# Fitting a nanobody to the chaperone TorD

How does a binder cover exposed hydrophobic side chains while also satisfying the polar and charged groups around them? That is the problem posed by this site on the molecular chaperone TorD from Geovibrionaceae, where helices and loops present all three kinds of chemistry.

Target sequence: MNVNEVCETHKGRDVTFNIFSRVFNDVPDDFSDKLAADTCAYLVSVAEASENGDLKKGAQILNTLLPADKSNLESWFAENRLDRAKDFTFLFVLGQGSVSSYESVYRSPERLIKQEPWSEVKAAYALNGFKKADSNKTIEDHVSLELQFMGLLSKKAAELLQNEDFDGAEIKLKAQKDFYNNHIIKWVPDFCDKVISKSERLHTQFYVAYAYLLKGFLTEDMLFLEDLLGG

Starting nanobody: QVQLVESGGGLVQAGGSLRLSCAASGFIDNIYVTAWYRQAPGKQRELVAAILKDDGTFYADFVKGRFTISRGNAKNTVYLQMNSLSVEDTAVYYCATKTRGGHTNEFDYWGQGTQVTVSS

Backbone model:
């Protein structure tokens, strides 16, 4: 791949991380629905081109969910919002048995928020210039922030490559590999599996589709990153 | 800040009805789900019912058909109509709210609770 193709690859990775970050961040709104409408064809195309079983499954479910006529997806997502809001609330907000979106809950002995994984994530963010706004109340080891951080590292790598700073780009990509190994792989696949396990309780299969897509994307993106960095 | 005040609890005979109210005050514009939980002595707190901003509703399996959650004309008040009460419904009932942009995946604010006691 030439430098322009490598830059576009990392811009694509940034977009993809932010799609998943937004989907799992909060209840659907106008912005998240527009993003889903604008990007679901891209996600299906990437997933169908892959041999990864989770990506293919996510694409199959998403294609079945979406209307046959895709010319008005933004309106369709807006009309479909209530059922997705019910599913988000069931999955992530209500009661015992809901799916936790925080790394510390999966990795700490007490299954509590704000444990050692949270402190480690905050340190990684600080080292790489990632800082949430003071008004943002989301705890730092939330899946949406960890994915947004990965997007930021991809964006910074693309910018450094475009300016011919190849050593700087490699530093950002190595930071992504470290964050994958130290954090994301240790819990986000389990998060996806827990969402999938609730499928019979949901009004739509939207979050199941995106959980499969996320799980498969992380597997393929880790392999890509390992190959890029020479193992 | 959001403050929640429950009312409408009390003593009622089995088979009877009560209507609980949850009044929210403060910065309520971002509330997107309001829920009723209950806790009986020696038991864990459990969901009873919830209502979303867009009027989507949830009911625990044990209460569906007997209880109805609804929003009042004043959008800051949520009701729980409890019919056909039995002794097993005796508990402290709590109102809780979740705001958009708050601590994701947890209710942000809780009321102090209102006692419901069902006599045989």
């Amino acid at each position: 791949m030439n430098v322009n193709e490598v830059c576009e690859t990392h811009k694509g990775r940034d977009v993809t991380f932010n799609i998943f970050s937004r989907v799992f961040n909060d209840v659907p709104d106008d912005f998240s629905d527009k993003l889903a409408a604008d990007t679901c064809a891209y996600l299906v195309s990437v997933a169908e081109a892959s041999e990864n079983g989770d990506l293919k499954k996510g694409a199959q479910i998403l294609n079945t969910l979406l209307p046959a006529d895709k010319s008005n997806l933004e309106s369709w997502f807006a009309e479909n919002r209530l059922d997705r809001a019910k599913d988000f609330t069931f999955l992530f907000v209500l009661g015992q048995g809901s799916v936790s979106s925080y790394e510390s809950v999966y990795r700490s002995p007490e299954r509590l928020i704000k444990q050692e994984p949270w402190s480690e994530v905050k340190a990684a963010y600080a080292l790489n210039g990632f800082k949430k706004a003071d008004s943002n109340k989301t705890i730092e080891d939330h899946v949406s922030l960890e994915l947004q951080f990965m997007g930021l590292l991809s964006k910074k790598a693309a910018e450094l490559l475009q300016n011919e700073d190849f050593d700087g780009a490699e530093i950002k990509l190595k930071a992504q590999k470290d964050f994958y190994n130290n954090h994301i792989i240790k819990w986000v696949p389990d998060f996806c599996d827990k969402v999938i396990s609730k499928s019979e309780r949901l009004h739509t299969q939207f979050y199941v589709a995106y959980a499969y897509l996320l799980k498969g994307f992380l597997t393929e993106d880790m392999l890509f990153l390992e190959d890029l960095l020479g193992g | 800040q959001v403050q929640l005040v429950e009312s409408g609890g009390g003593l009622v005979q089995a088979g009877g009805s009560l209507r609980l109210s949850c009044a929210a005050s403060g910065f309520i514009d971002n509330i997107y789900v309001t829920a009723w939980y209950r806790q009986a002595p020696g038991k864990q707190r459990e969901l009873v019912a919830a209502i979303l901003k867009d009027d989507g509703t949830f009911y625990a399996d044990f209460v569906k058909g007997r209880f109805t959650i609804s929003r009042g004309n004043a959008k800051n008040t949520v009701y729980l109509q409890m019919n056909s009460l039995s002794v097993e419904d005796t508990a402290v009932y709590y109102c809780a709210t979740k705001t958009r942009g708050g601590h994701t995946n947890e209710f942000d604010y809780w009321g102090q609770g209102t006692q419901v006691t069902v006599s045989s």

Numbering is sequential along each chain and follows no antibody scheme. Each design is built on the baseline, the best design so far, and compared with it. All structures and outcomes are computed, with no experiment to confirm them.

## 1. K98E

What happens when K98E reverses a charge in CDR3? Predicted affinity falls sharply. Binder Lys98 rests against target Val93, whereas glutamate finds no steady partner, and binder Asn105 loses its hydrogen bond to the backbone of target Phe92. Lysine's longer hydrocarbon stem may suit this spot better.

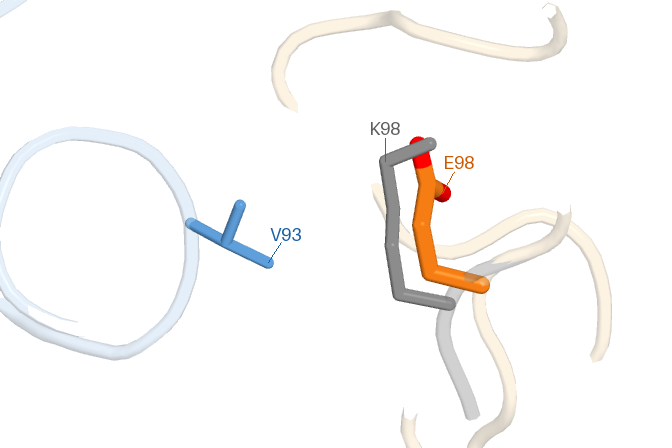
K98E beside target Val93, with the old side chain gray, the new one orange and target residues blue. In every panel, a dashed line is a polar contact in that particular model; a bond that most other predictions lack is treated as absent in the text.

## 2. T99E/H103Q/T104G

How does CDR3 respond to T99E/H103Q/T104G? The modelled interaction gets stronger, and this becomes the baseline. Binder positions 103 and 104 give up hydrogen bonds to target Lys137, Tyr102 and His142, while position 99 remains without a steady partner. The backbone of binder Asn105 now bonds to target Tyr102. Glycine may let the loop settle differently, but no single substitution can be credited.

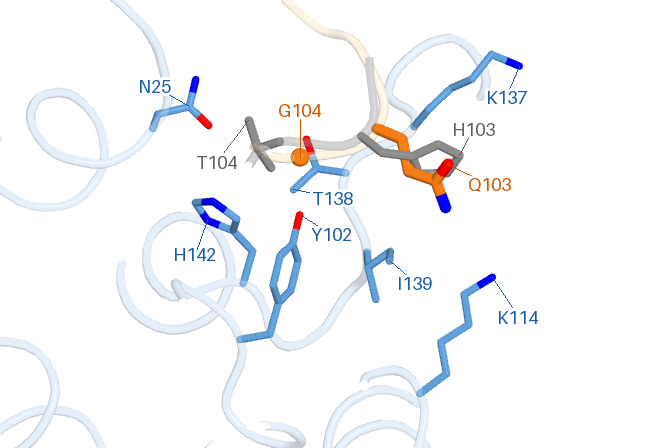
T104G and H103Q near target Tyr102, Lys137, Thr138 and His142.

## 3. Y32V/V33N/D54T

What about Y32V/V33N/D54T, spanning CDR1 and CDR2? Computed binding goes down steeply. In the baseline, binder Tyr32 lies against target Val27, binder Asp54 meets target Leu82, and binder Val33 grazes target Thr89. The variant cannot be placed reliably, so lost packing is only a possible explanation.

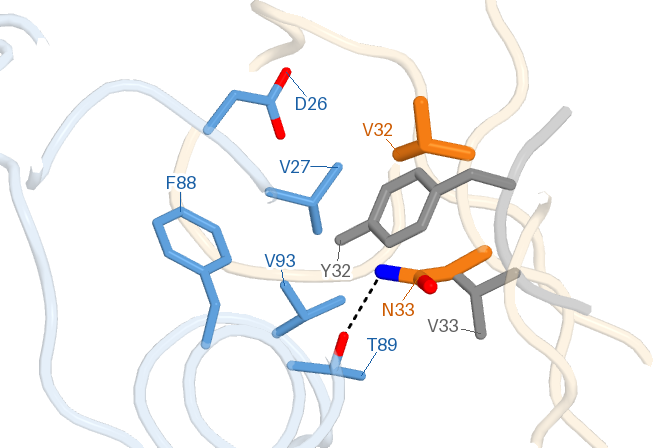
Y32V and V33N with target Val27, Thr89 and Val93.

## 4. Y32K/F58V/N105F

Where does Y32K/F58V/N105F, one substitution per CDR, lead? Predicted binding is much weaker, and no dependable pose emerges. The binder gives up two rings that touch the target, along with the Asn105 amide that bonds to target Ser101 and His142. Phenylalanine cannot make those bonds, though any of the three changes could be responsible.

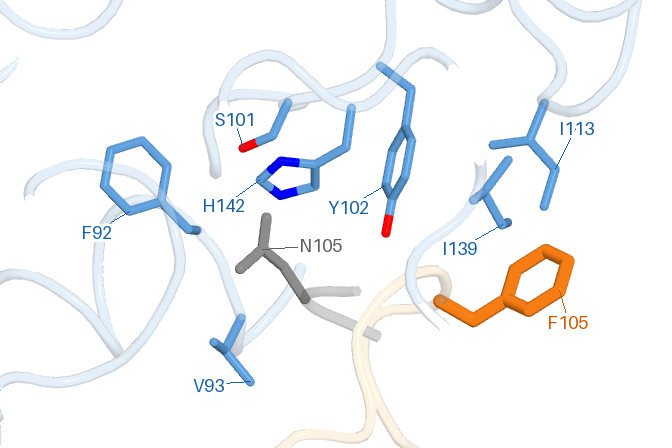
N105F, laid onto the earlier design's pose, with target Phe92, Ser101, Tyr102 and His142.

## 5. F58P

What does F58P do in CDR2? Predicted affinity falls. The binder's phenylalanine spans target Lys86, Thr89, Phe90 and Leu94, but proline reaches only Leu94. A new salt bridge from binder Asp61 to target Arg201 apparently cannot make up for uncovering the helix.

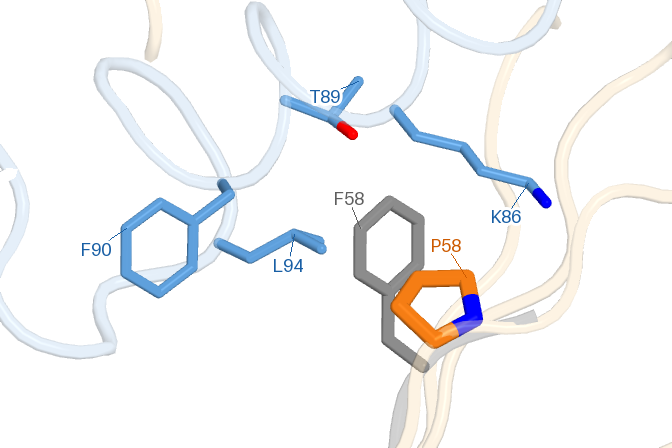
F58P against target Lys86, Thr89, Phe90 and Leu94.

## 6. K98L

How does K98L, replacing a charge with pure hydrocarbon, fare? The modelled interaction gets far weaker. Leucine still touches target Val93, so that contact alone does not explain the preference for lysine. Binder Asn105 loses its backbone bond to target Tyr102. Both replacements at position 98 thus disturb Asn105, suggesting that lysine helps organize CDR3.

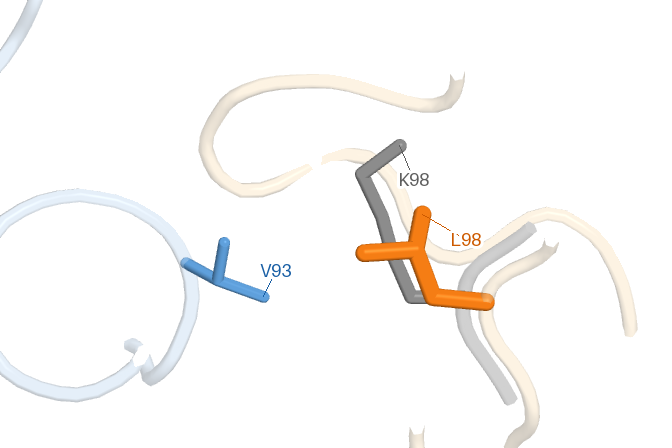
K98L next to target Val93.

## 7. Y32K/G101I

And if the substitutions are Y32K/G101I? Computed binding goes down a long way, leaving no trustworthy pose. The binder loses the ring that meets target Val27, and a branched side chain arrives where its glycine backbone bonds to target Asp26. Lost packing and loop crowding are both plausible causes.

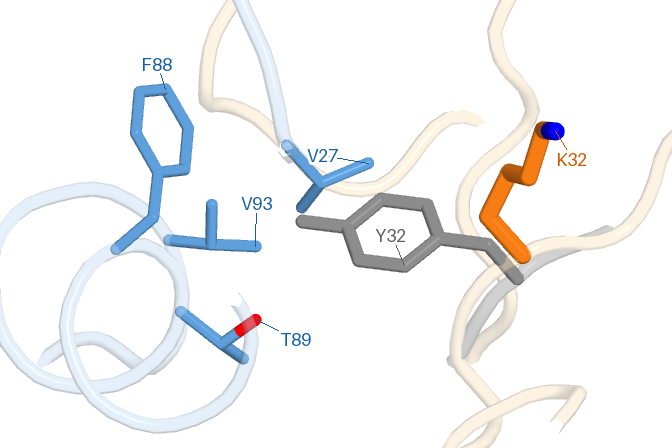
Y32K with target Val27, Phe88, Thr89 and Val93.

## 8. D54E

Does D54E, one extra methylene in CDR2, matter? Predicted affinity rises, and the substitution is carried forward. Glutamate actually touches target Leu82 less than aspartate does, so the local contacts do not explain the gain. Over in CDR3, the backbones of Gln103 and Gly104 gain hydrogen bonds to target Thr138, which may reflect an indirect effect.

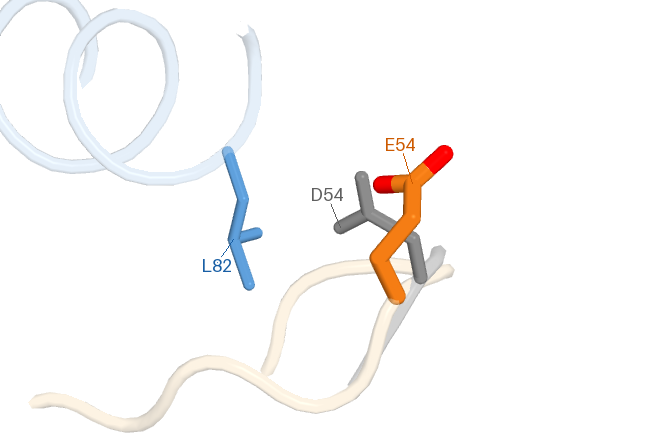
D54E beside target Leu82.

## 9. Q103Y/G104T

What follows from adding bulk with Q103Y/G104T? Predicted binding is stronger, giving a new baseline. Like the glutamine before it, binder Tyr103 touches target Asn25 and Thr138. It gives up target Asn136 but reaches Lys132, Ser144 and Leu145, hydrogen bonds to Gln148 and pairs backbones with Ile139. A ring with a polar tip seems well suited to this mixed pocket.

Binder Thr104 bonds to target Tyr102, and binder Glu99 and Asp108 form salt bridges with target Lys137. The gain belongs to the two substitutions together.

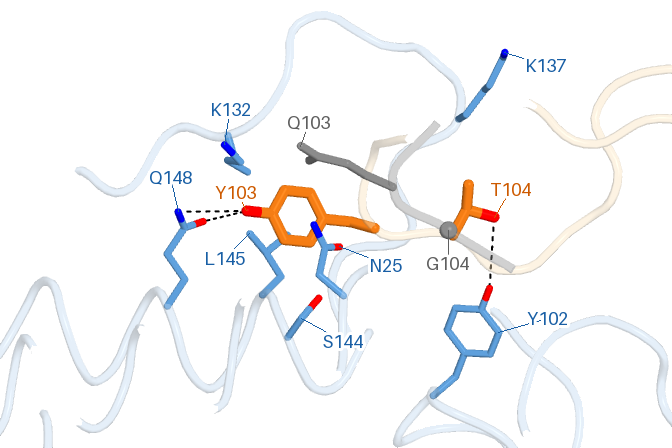
Q103Y and G104T among target Asn25, Tyr102, Lys137, Leu145 and Gln148.

## 10. E106P

What is the effect of stiffening CDR3 with E106P? Predicted affinity falls markedly. Neither side chain makes much contact, yet binder Tyr103 loses its hold on target Asn25, Leu145 and the Ile139 backbone. Proline probably restricts the loop shape that seats the tyrosine.

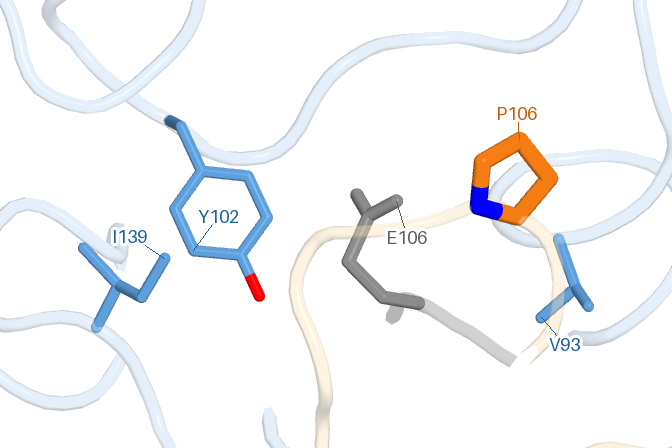
E106P near target Val93, Tyr102 and Ile139.

## 11. G56V/K98L/D108W

How does the more hydrophobic G56V/K98L/D108W compare? The modelled interaction gets much weaker, and its geometry is uncertain. K98L is already costly alone on an earlier baseline. In addition, D108W removes a partner for target Lys137, and G56V adds bulk near target Leu82 and Lys86. Their shares cannot be separated.

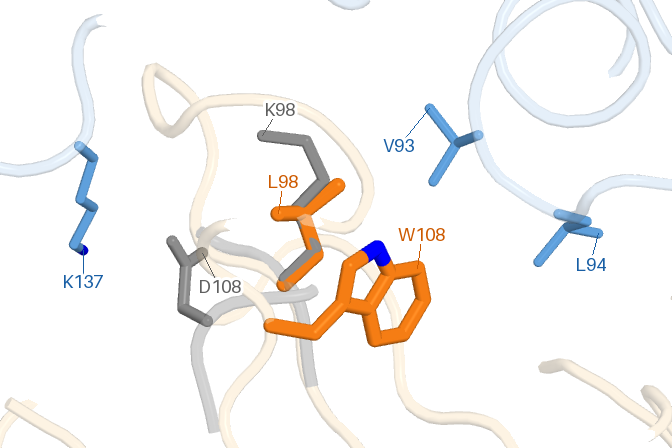
D108W and K98L, laid onto the earlier design's pose, with target Val93, Leu94 and Lys137.

## 12. F58Q/T104Y/Y109D

What comes of redistributing aromatic rings through F58Q/T104Y/Y109D? Computed binding goes down sharply. Binder Tyr104 trades target Tyr102 and Lys137 for the pocket around Asn25 and Leu145, which binder Tyr103 fills in the baseline. Binder Gln58 hydrogen bonds to the target helix but loses its Phe90 contact, while binder position 109 has no steady contact either way. The new polar bonds may be poor compensation for aromatic packing.

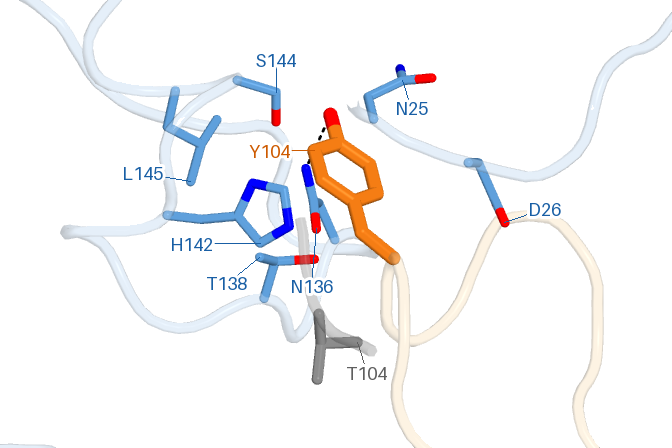
T104Y with target Asn25, Asn136, Thr138 and Leu145.

## 13. Y32A/V33I/F107S

What would you expect from Y32A/V33I/F107S? Predicted binding is far weaker. Binder Ile33 gains contact with target Thr89 and Val93. However, the binder's Ala32 and Ser107 keep none of the rings' contacts with target Val27, Thr89, Val93 and Leu94, and the pose shifts. The two rings probably help hold the nanobody in register.

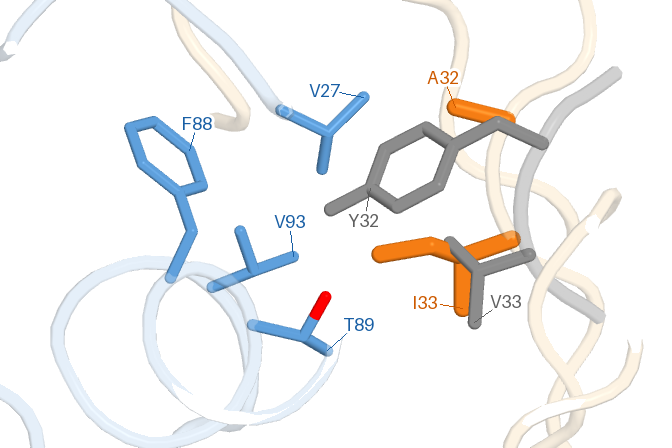
Y32A and V33I near target Val27, Thr89 and Val93.

## 14. Y103E

How does a charge compare with a ring in Y103E? Predicted affinity falls. Glutamate keeps the backbone pairing with target Ile139 and forms a salt bridge with target Lys114, but it leaves the pocket. Binder Glu99 and Thr104 also lose their bonds to target Lys137 and Tyr102, respectively. Filling the pocket appears to be worth more than the new charge pair.

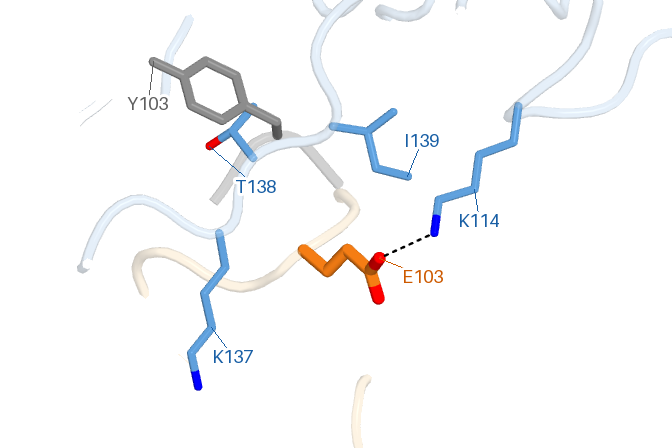
Y103E, with the old binder laid onto the new pose, near target Lys114, Lys137 and Ile139.

## 15. K53R/E99V

What does K53R/E99V change? The modelled interaction gets a great deal weaker. Binder position 53 has no lasting contact as either residue. Valine at 99 cannot keep the salt bridge to target Lys137, and binder Tyr103 loses its backbone pairing with target Ile139. The missing acid is the likelier cause, although it is not tested alone.

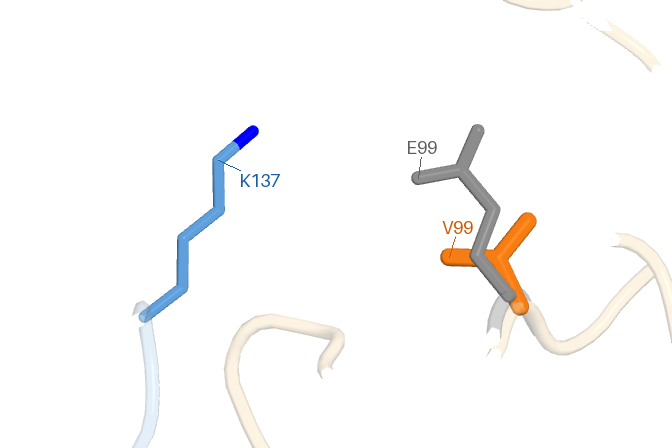
E99V beside target Lys137.

## 16. A35L/F58W/G102W

What happens when A35L/F58W/G102W enlarges three residues? Computed binding goes down heavily. Binder Leu35 meets target Leu94, but that is also the only contact binder Trp58 retains. Binder Trp102 enters the pocket around target Asn25 and Leu145, which glycine does not reach, while its neighbors Tyr103 and Thr104 lose hydrogen bonds. The new ring may displace a better arrangement.

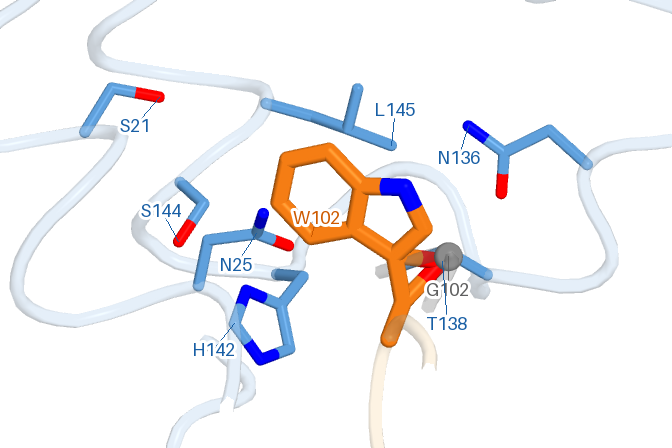
G102W among target Asn25, Asn136, Ser144 and Leu145.

## 17. Y32F/Y103E/F107L

Where does Y32F/Y103E/F107L land? Predicted binding is much weaker. Binder Phe32 keeps target Val27 but lacks the hydroxyl that bonds to target Thr89. Binder Glu103 again exchanges the pocket for target Lys114, and binder Leu107 holds target Val93 without Leu94. The drop exceeds that of Y103E alone, suggesting an added cost from one or both companions.

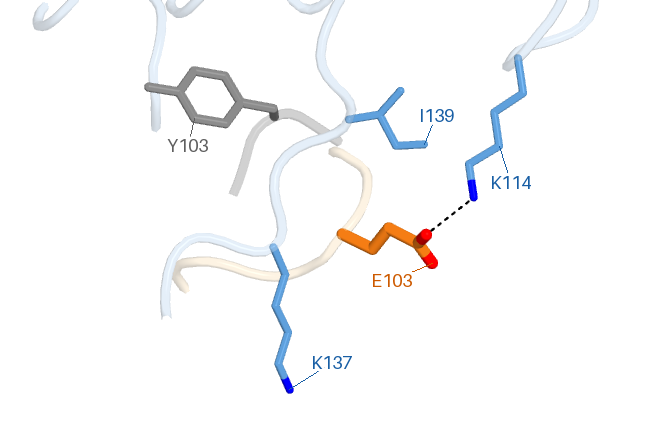
Y103E near target Lys114, Lys137 and Ile139, with the old binder laid onto the new pose.

## What this target wants

Design 9 is the best overall. It carries D54E/T99E/H103Y relative to the start, with position 104 back at threonine. Its interface is confidently modelled, and its predicted binding is far stronger than the starting nanobody's.

Final sequence: QVQLVESGGGLVQAGGSLRLSCAASGFIDNIYVTAWYRQAPGKQRELVAAILKEDGTFYADFVKGRFTISRGNAKNTVYLQMNSLSVEDTAVYYCATKERGGYTNEFDYWGQGTQVTVSS

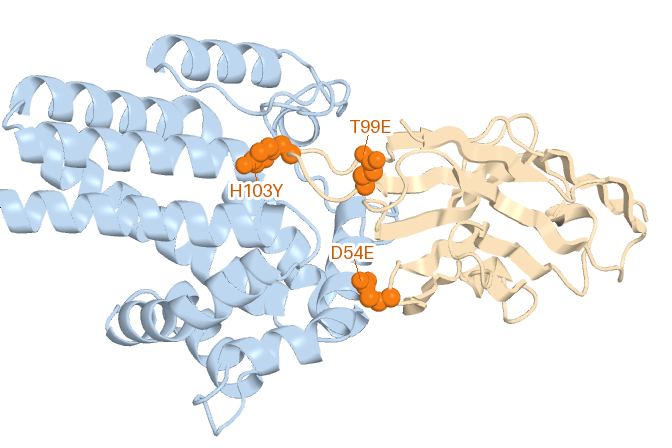
The final complex, with the target pale blue, the binder pale orange and side chains that differ from the start as orange spheres.

The predictions favor hydrophobic cover for the target stretch from Ala85 to Leu94, supplied by binder Leu47, Leu52, Phe58 and Phe107, with binder Tyr32 linking target Val27 and Thr89. In CDR3 they favor lysine at 98 and a tyrosine at 103 that fills the pocket beside target Leu145 and Gln148. Single substitutions support the choices at 58, 98 and 103, as well as glutamate at 54.

With less direct evidence, the models also favor binder acids at 99 and 108 around target Lys137, and small hydrogen bonding side chains at binder 104 and 105. They disfavor proline at 58 or 106, combinations that strip the contacting rings, and those that add a large ring next to binder Tyr103. A new contact seems to help predicted binding only when the rest of the interface stays seated.